The target is a single-stranded DNA-binding protein from Fodinicola.

Target sequence: MTSEPLVTMTGWLATVPVIKEVRNGQVVCNFTLASTPRRYDREIQAWRDEETLFLRITCWQQMAKNVAASITKGDPIVVHGKFSIRRYEKDGQQRVSNEISAFSVGPNLEFGQAVFTRISTAPAPAQPLREAEVMAEMQETPLAA

Starting minibinder sequence: SIYKRFADALEKAKNKEEVKAIARDFLKELAKKNGTTISEERMQEEVDYLVDEWEEIKEALAQ

The predicted pose of the binder on its target:
């Protein structure tokens, strides 16, 4: 059993999606999402906003390309994926990164409309992209076709 | 929208100090809009994180 929760978050891109090729031909896309969760407040019987969080979103392979081509800074989205907390040190200070490794990303149609363009790609990996992250060093992906 | 202005401002920022100011203003403006507050400690945590991400993204885009 994994200790990492699955989450669905909405928010707005604070940064442009940055796409790059990493070792073994794997493709990754990263961006920062500004998300303000809502919680039902039982005392006032109404929804209220909580603190805004900055989240690092990571997308892989074909989804990374689709995201980089489809959304940009300031766009509202829905992200579903695996949440994790990464702790790191920078300049002698402890830092915390709240991260989502995305399984799905889409425009949030609460705030607008979208046109979907179906794409046809070279054969995708048979398994989820998360698992492919571990295997990135072992294969070149035929996503460029 | 406030999010688009924020994202545009971040893209135009020239250094870490500008990013810090932009992020603090954004978080305060959102808190006011949402009828909430944000503690200085929490604000500093989120701002520091955004600065780190901004630097990483700027380096990536410069390639």

All structures and outcomes described here are computed predictions, and none has been measured experimentally.

## Trial 1: L27T

L27T puts a small polar side chain in helix 2 of the binder, where leucine rests against the target's T52 and F54. The variant ranks far worse than the starting design and is dropped. Threonine only grazes F54, which suggests that leucine's length and hydrophobicity are needed to cover this strand.

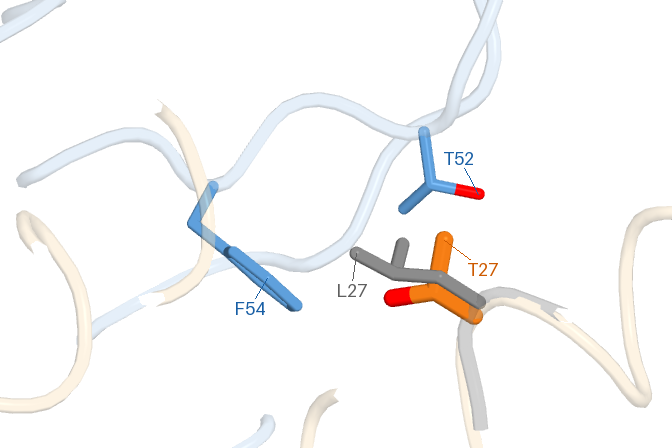
L27T beside target T52 and F54, with the old side chain in gray, the new one in orange and target residues in blue. Dashes in these pictures mark polar contacts in a single prediction; the text follows the consensus of the predictions, so the two can differ.

## Trial 2: K4Y

K4Y replaces a helix 1 lysine that just brushes target G74. The ranking is essentially unchanged, so the starting design stays. Tyrosine lies against target K73 and G74, while binder I38 loses contact with target E51; the gain and loss may offset each other.

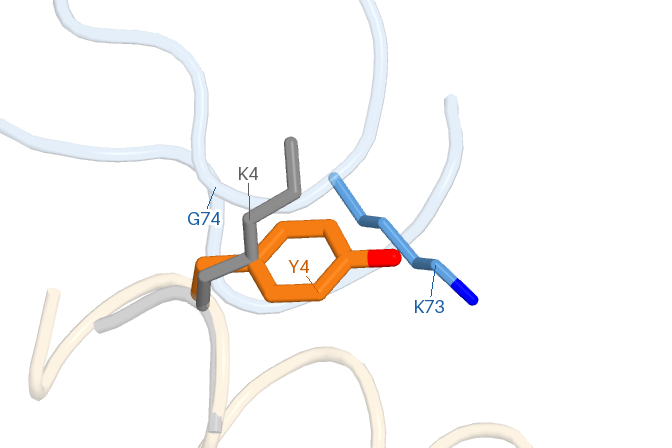
K4Y with target K73 and G74.

## Trial 3: A7L, L30F, I38V and E53R

This trial combines A7L, L30F, I38V and E53R. Binder A7 sits against target A14 and K73, L30 against target T52 and I38 against target E51, while E53 forms a salt bridge with target R56. The combination ranks far worse and is discarded. The binder can no longer be placed reliably. Crowding at position 7 and charge repulsion at position 53 are plausible causes, but neither is isolated.

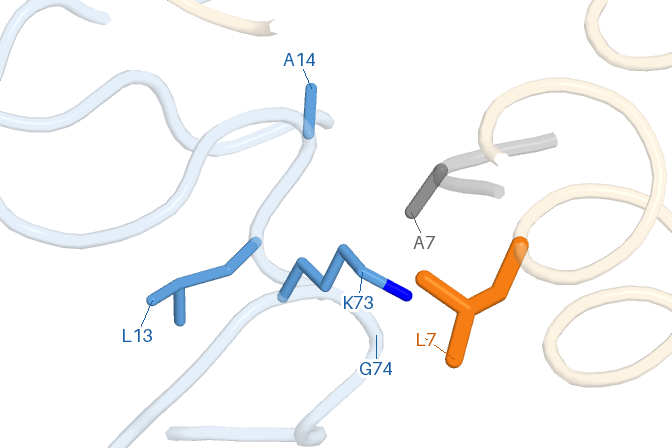
A7L with target L13, A14, K73 and G74.

## Trial 4: A7G

A7G removes the helix 1 methyl group that nestles against target A14 and K73. The modelled interface deteriorates sharply, and alanine stays. Glycine scarcely reaches either residue. Binder L10 and L27 also lose their packing on target A14 and T52, respectively, and binder Y49 loses its hydrogen bond to target S97. In this design, the methyl group probably helps seat the helix.

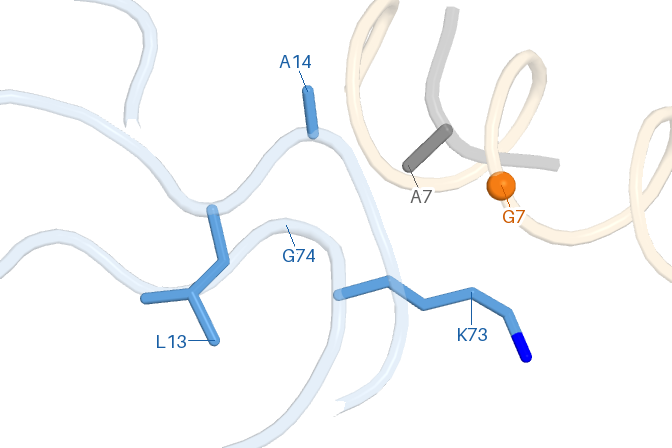
A7G with target L13, A14, K73 and G74.

## Trial 5: F26Y

F26Y adds a hydroxyl to the helix 2 ring that contacts target A34 and F54. The result ranks far worse and is set aside. No dependable binding arrangement emerges. The hydroxyl may lack room or a hydrogen-bond partner in this nonpolar patch.

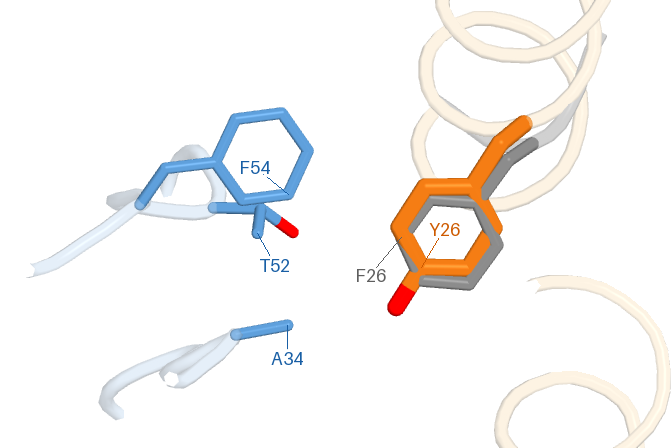
F26Y with target A34, T52 and F54.

## Trial 6: F6M, A7E, D52Q and E53K

F6M and A7E alter helix 1, where F6 touches target A14 and F54, and A7 touches target A14 and K73. D52Q and E53K alter helix 3, where D52 engages target Y88, K90 and R95, and E53 pairs with target R56. Together they rank far worse, and none is kept. The binder's placement becomes uncertain. Lost salt bridges or a charge forced into the space at position 7 could contribute, though the effects cannot be separated.

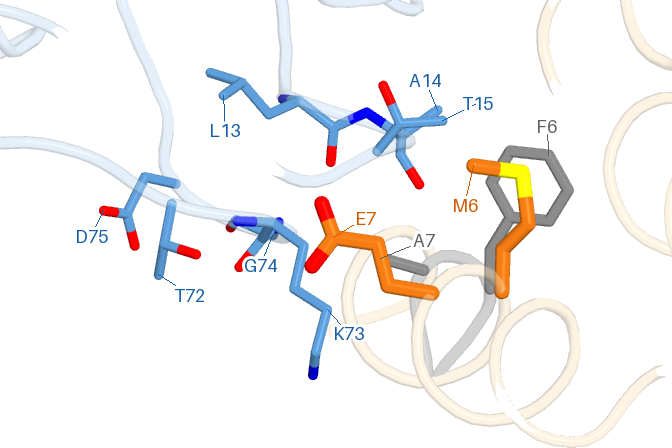
A7E and F6M, laid onto the earlier design's pose, near target A14, T15 and K73.

## Trial 7: L61Q

Near the end of helix 3, L61Q replaces a leucine that leans on target V18. The ranking holds about level, and the change is not adopted. Glutamine finds no lasting contact, and binder Y49 loses its hydrogen bond to target S97. Packing from this end of the helix appears to contribute little.

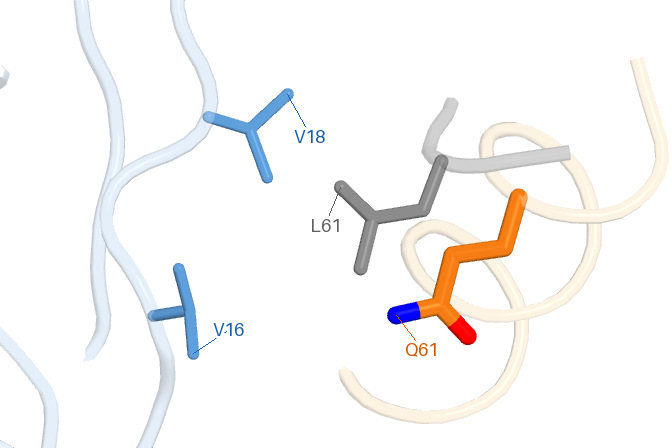
L61Q with target V16 and V18.

## Trial 8: Y3I

Y3I exchanges the helix 1 tyrosine lying against target W12 for a branched aliphatic residue. This ranks far worse, so tyrosine remains. The prediction no longer settles on a bound position. A flat aromatic ring probably covers the tryptophan in a way that the shorter isoleucine cannot.

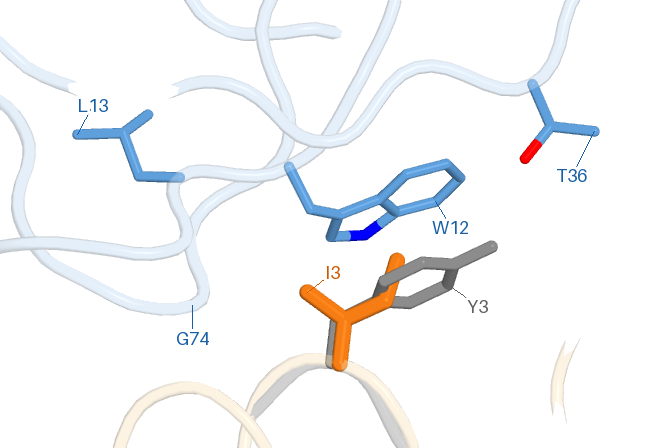
Y3I, laid onto the earlier design's pose, with target W12, L13, T36 and G74.

## Trial 9: L27E

L27E introduces a negative charge where the helix 2 leucine meets target T52 and F54. The modelled interface deteriorates greatly, and the change is dropped. Glutamate makes only glancing contact with both, although binder Y3 gains a hydrogen bond to target T36. Since threonine also does poorly, the shared problem is likely the loss of hydrophobic packing.

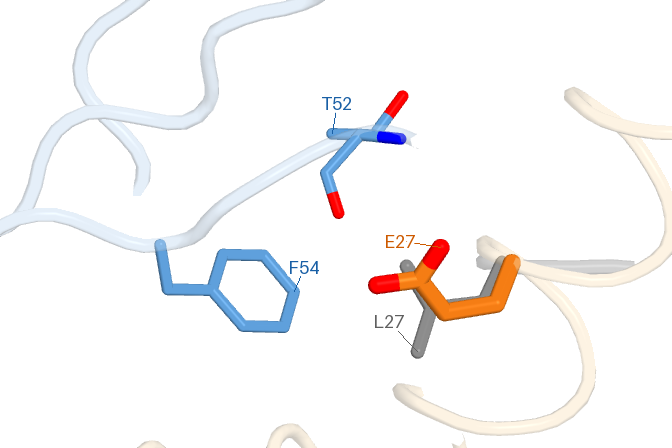
L27E with target T52 and F54.

## Trial 10: F26G

F26G removes the helix 2 ring that rests on target A34 and F54. The variant ranks worse and is not kept. Glycine has no stable target contact. Elsewhere, binder Y3 reaches target A34, and binder Y49 trades its hydrogen bond with the target's R56 backbone for one with T32. Such rearrangement may partly compensate, which could explain why removing the ring costs less than adding a hydroxyl.

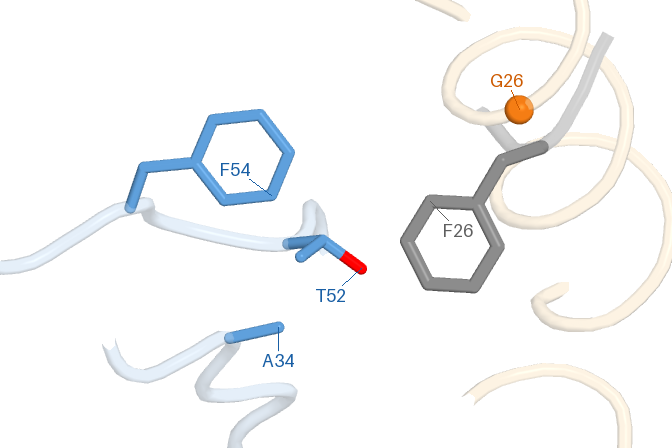
F26G with target A34, T52 and F54.

## Trial 11: Y3F, K4Y, R42Q and E46L

Y3F and K4Y change helix 1, where Y3 touches target W12 and K4 skims target G74. R42Q and E46L change helix 3, where R42 forms a salt bridge with target E51, and E46 contacts target L53 and F54, hydrogen-bonding to the latter's backbone. The combination ranks far better and becomes the best design so far.

Binder F3 now spans target W12 and A34, Y4 rests on target K73, Q42 hydrogen-bonds to target E51, and L46 lies against target F54. Helix 1 also gains contacts with target T15 and V16, while binder F6 leaves target F54. More nonpolar surface near the target's aromatic rings may explain the gain. No single change can be credited, and K4Y alone is neutral in trial 2.

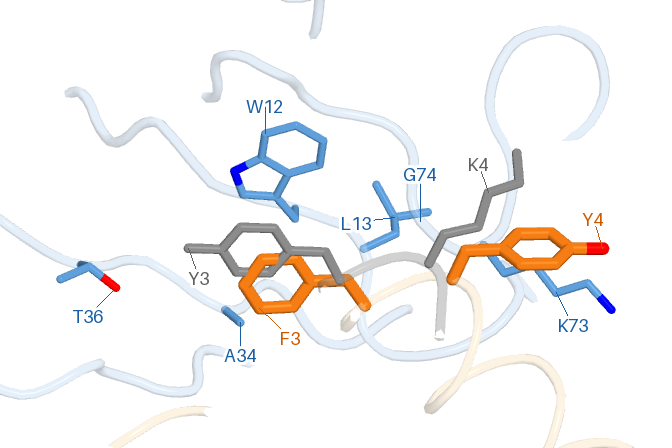
Y3F and K4Y with target W12, A34, K73 and G74.

## Trial 12: S1N

S1N lengthens the binder's first residue, a serine that hardly reaches target G74. The modelled interface improves, and the change is carried forward. Asparagine contacts target W12 and hydrogen-bonds to the G74 backbone, so its amide likely helps anchor the binder's N terminus.

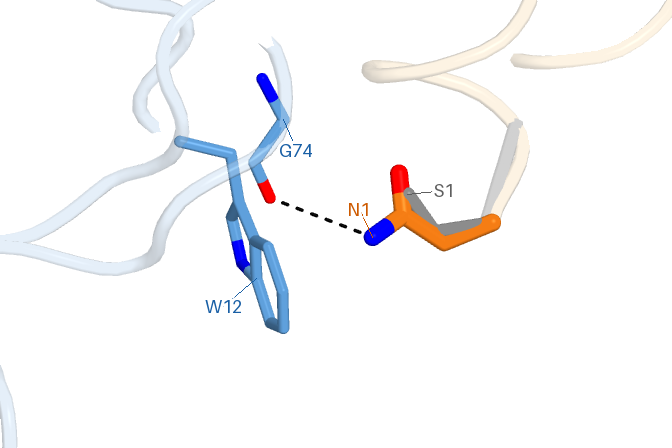
S1N with target W12 and G74.

## Trial 13: L50F

In helix 3, L50F enlarges a leucine that now only grazes target F54. The variant ranks better and takes over as the best design so far. Phenylalanine reaches target T15, T32 and F54, apparently filling space that leucine leaves open. Binder L30 also gains contact with target F54, while binder Y49 gives up packing on target F54 and S97 and hydrogen-bonds to target T32.

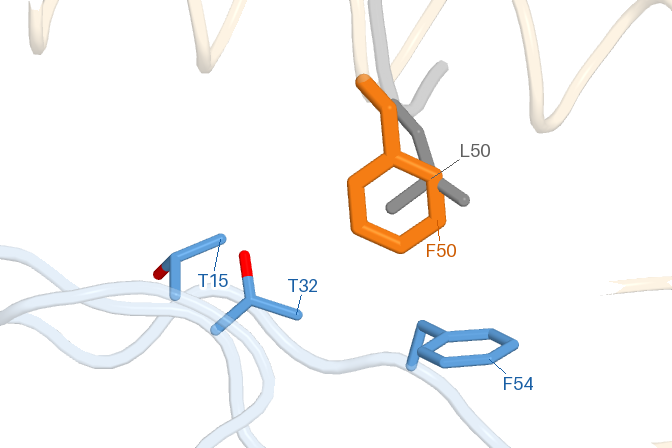
L50F with target T15, T32 and F54.

## Trial 14: L30Q

L30Q places an amide in helix 2, where leucine touches target T52 and F54. There is little difference in ranking, and leucine is retained. Glutamine hydrogen-bonds to T52, binder N34 bonds to the target's E50 backbone, and binder D48 forms a salt bridge with target R95. These polar contacts may balance the lost packing.

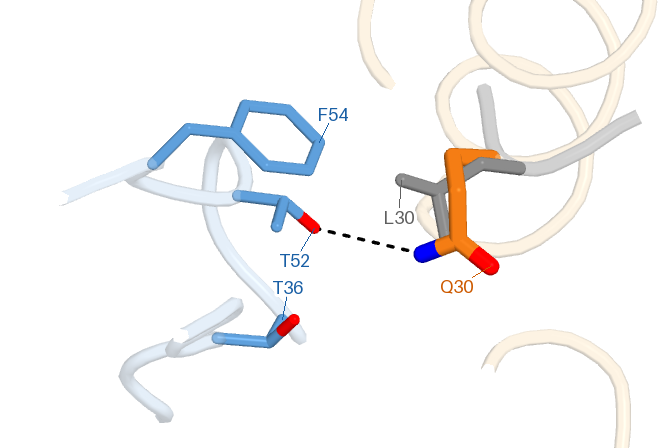
L30Q with target T36, T52 and F54.

## Trial 15: F3Y, A7V, D8Q and F26Y

F3Y, A7V, D8Q and F26Y are made together. Binder F3 contacts target W12 and A34, A7 fits against target A14, T15 and K73, D8 pairs with target K73, and F26 meets target F54. The variant ranks far worse and is discarded. Its position on the target cannot be predicted with confidence. F26Y is a reasonable suspect, given its effect alone in trial 5, but the other changes may contribute.

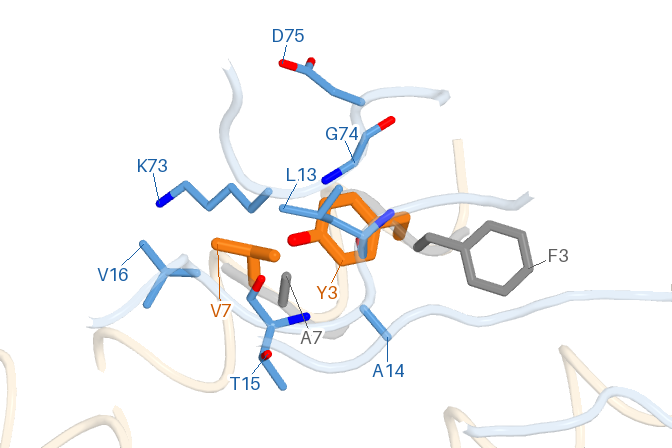
F3Y and A7V, laid onto the earlier design's pose, near target A14, T15, K73 and G74.

## Trial 16: E53Q

E53Q neutralizes the helix 3 glutamate that forms a salt bridge with target R56. The ranking barely moves, and glutamate stays. Glutamine holds R56 through a hydrogen bond, while binder N1 loses contact with target W12. A neutral polar partner seems sufficient here, perhaps because binder E56 also pairs with that arginine.

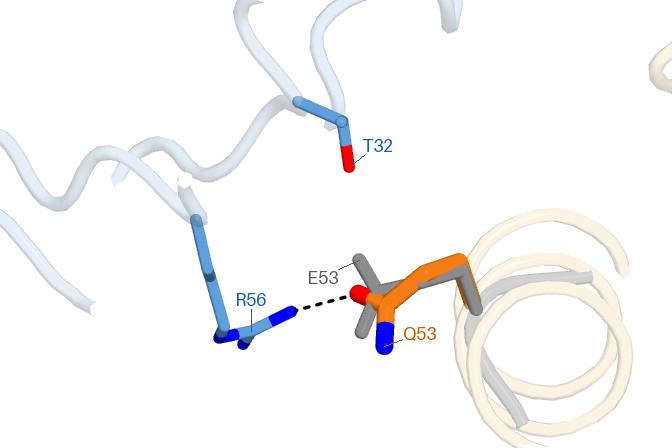
E53Q with target T32 and R56.

## Trial 17: A7G

A7G is now applied to the best design so far, whose alanine touches target A14, T15 and K73. It ranks about the same and is not adopted. Glycine again makes only faint contact, but binder F3 reaches target A14 and binder E11 settles against target K73. Binder E53 and E56 lose salt bridges to target R56 and K20, respectively. The remodelled interface may depend less on the methyl group than the starting one does.

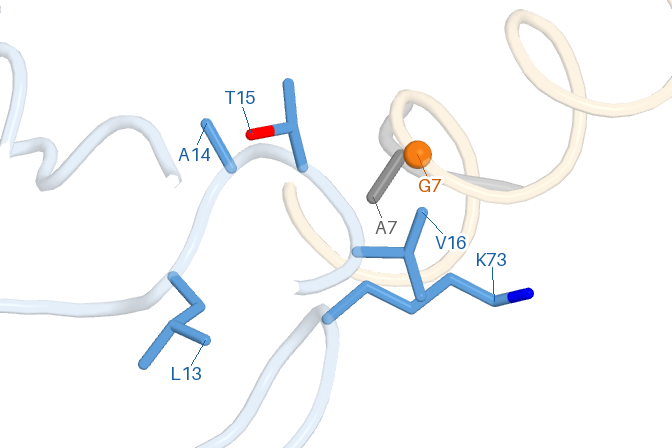
A7G with target A14, T15, V16 and K73.

## Trial 18: D52E

D52E lengthens a helix 3 aspartate that hydrogen-bonds to target Y88 and forms salt bridges with target K90 and R95. The outcome is roughly a tie, so aspartate remains. Glutamate keeps the links to Y88 and R95 and rests against the Y88 ring, but lets go of K90. This basic patch seems to accept either acid.

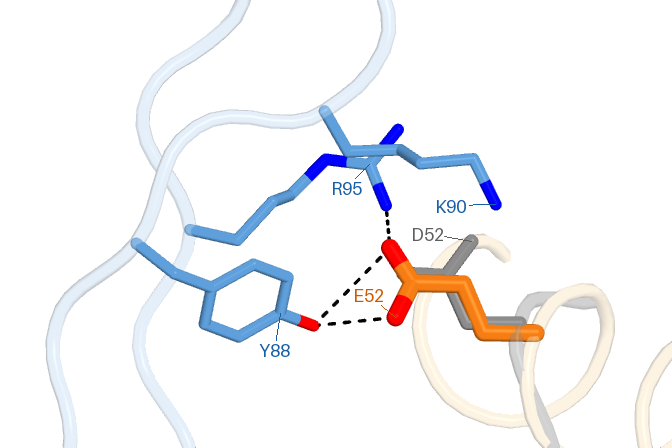
D52E with target Y88, K90 and R95.

## The final design and what the target favors

The best design overall comes from trial 13 and carries S1N, Y3F, K4Y, R42Q, E46L and L50F. It ranks far better than the start, and its interface is predicted with confidence.

Final sequence: NIFYRFADALEKAKNKEEVKAIARDFLKELAKKNGTTISEEQMQELVDYFVDEWEEIKEALAQ

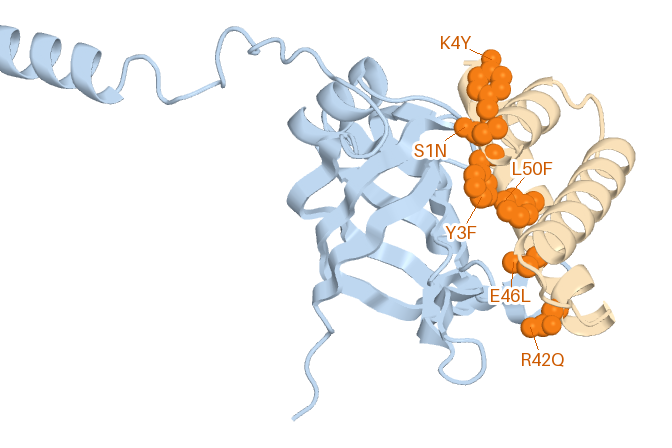
The whole final complex, with the target in pale blue, the binder in pale orange and side chains that differ from the start as orange spheres.

The predictions favor hydrophobic cover over target F54, supplied by binder F26, L27, L46 and F50, with phenylalanine preferred to leucine at position 50. Near target W12, they favor an aromatic ring at binder position 3 and an asparagine at position 1 that reaches the target's G74 backbone. Binder position 7 is best kept small: alanine serves throughout, glycine is tolerated only in the later design, and larger residues appear only in combinations that rank far worse.

Around this core, binder D8 and E11 complement target K73, and the acids of helix 3 complement target K20, R56, K90 and R95. There is some latitude, as glutamine at binder position 30, 53 or 61, or glutamate at 52, makes little predicted difference. The predictions argue against polar residues at position 27, tyrosine or glycine at 26, and isoleucine at 3. A positive charge at position 53, facing target R56, is also suspect, although it is tested only alongside other changes.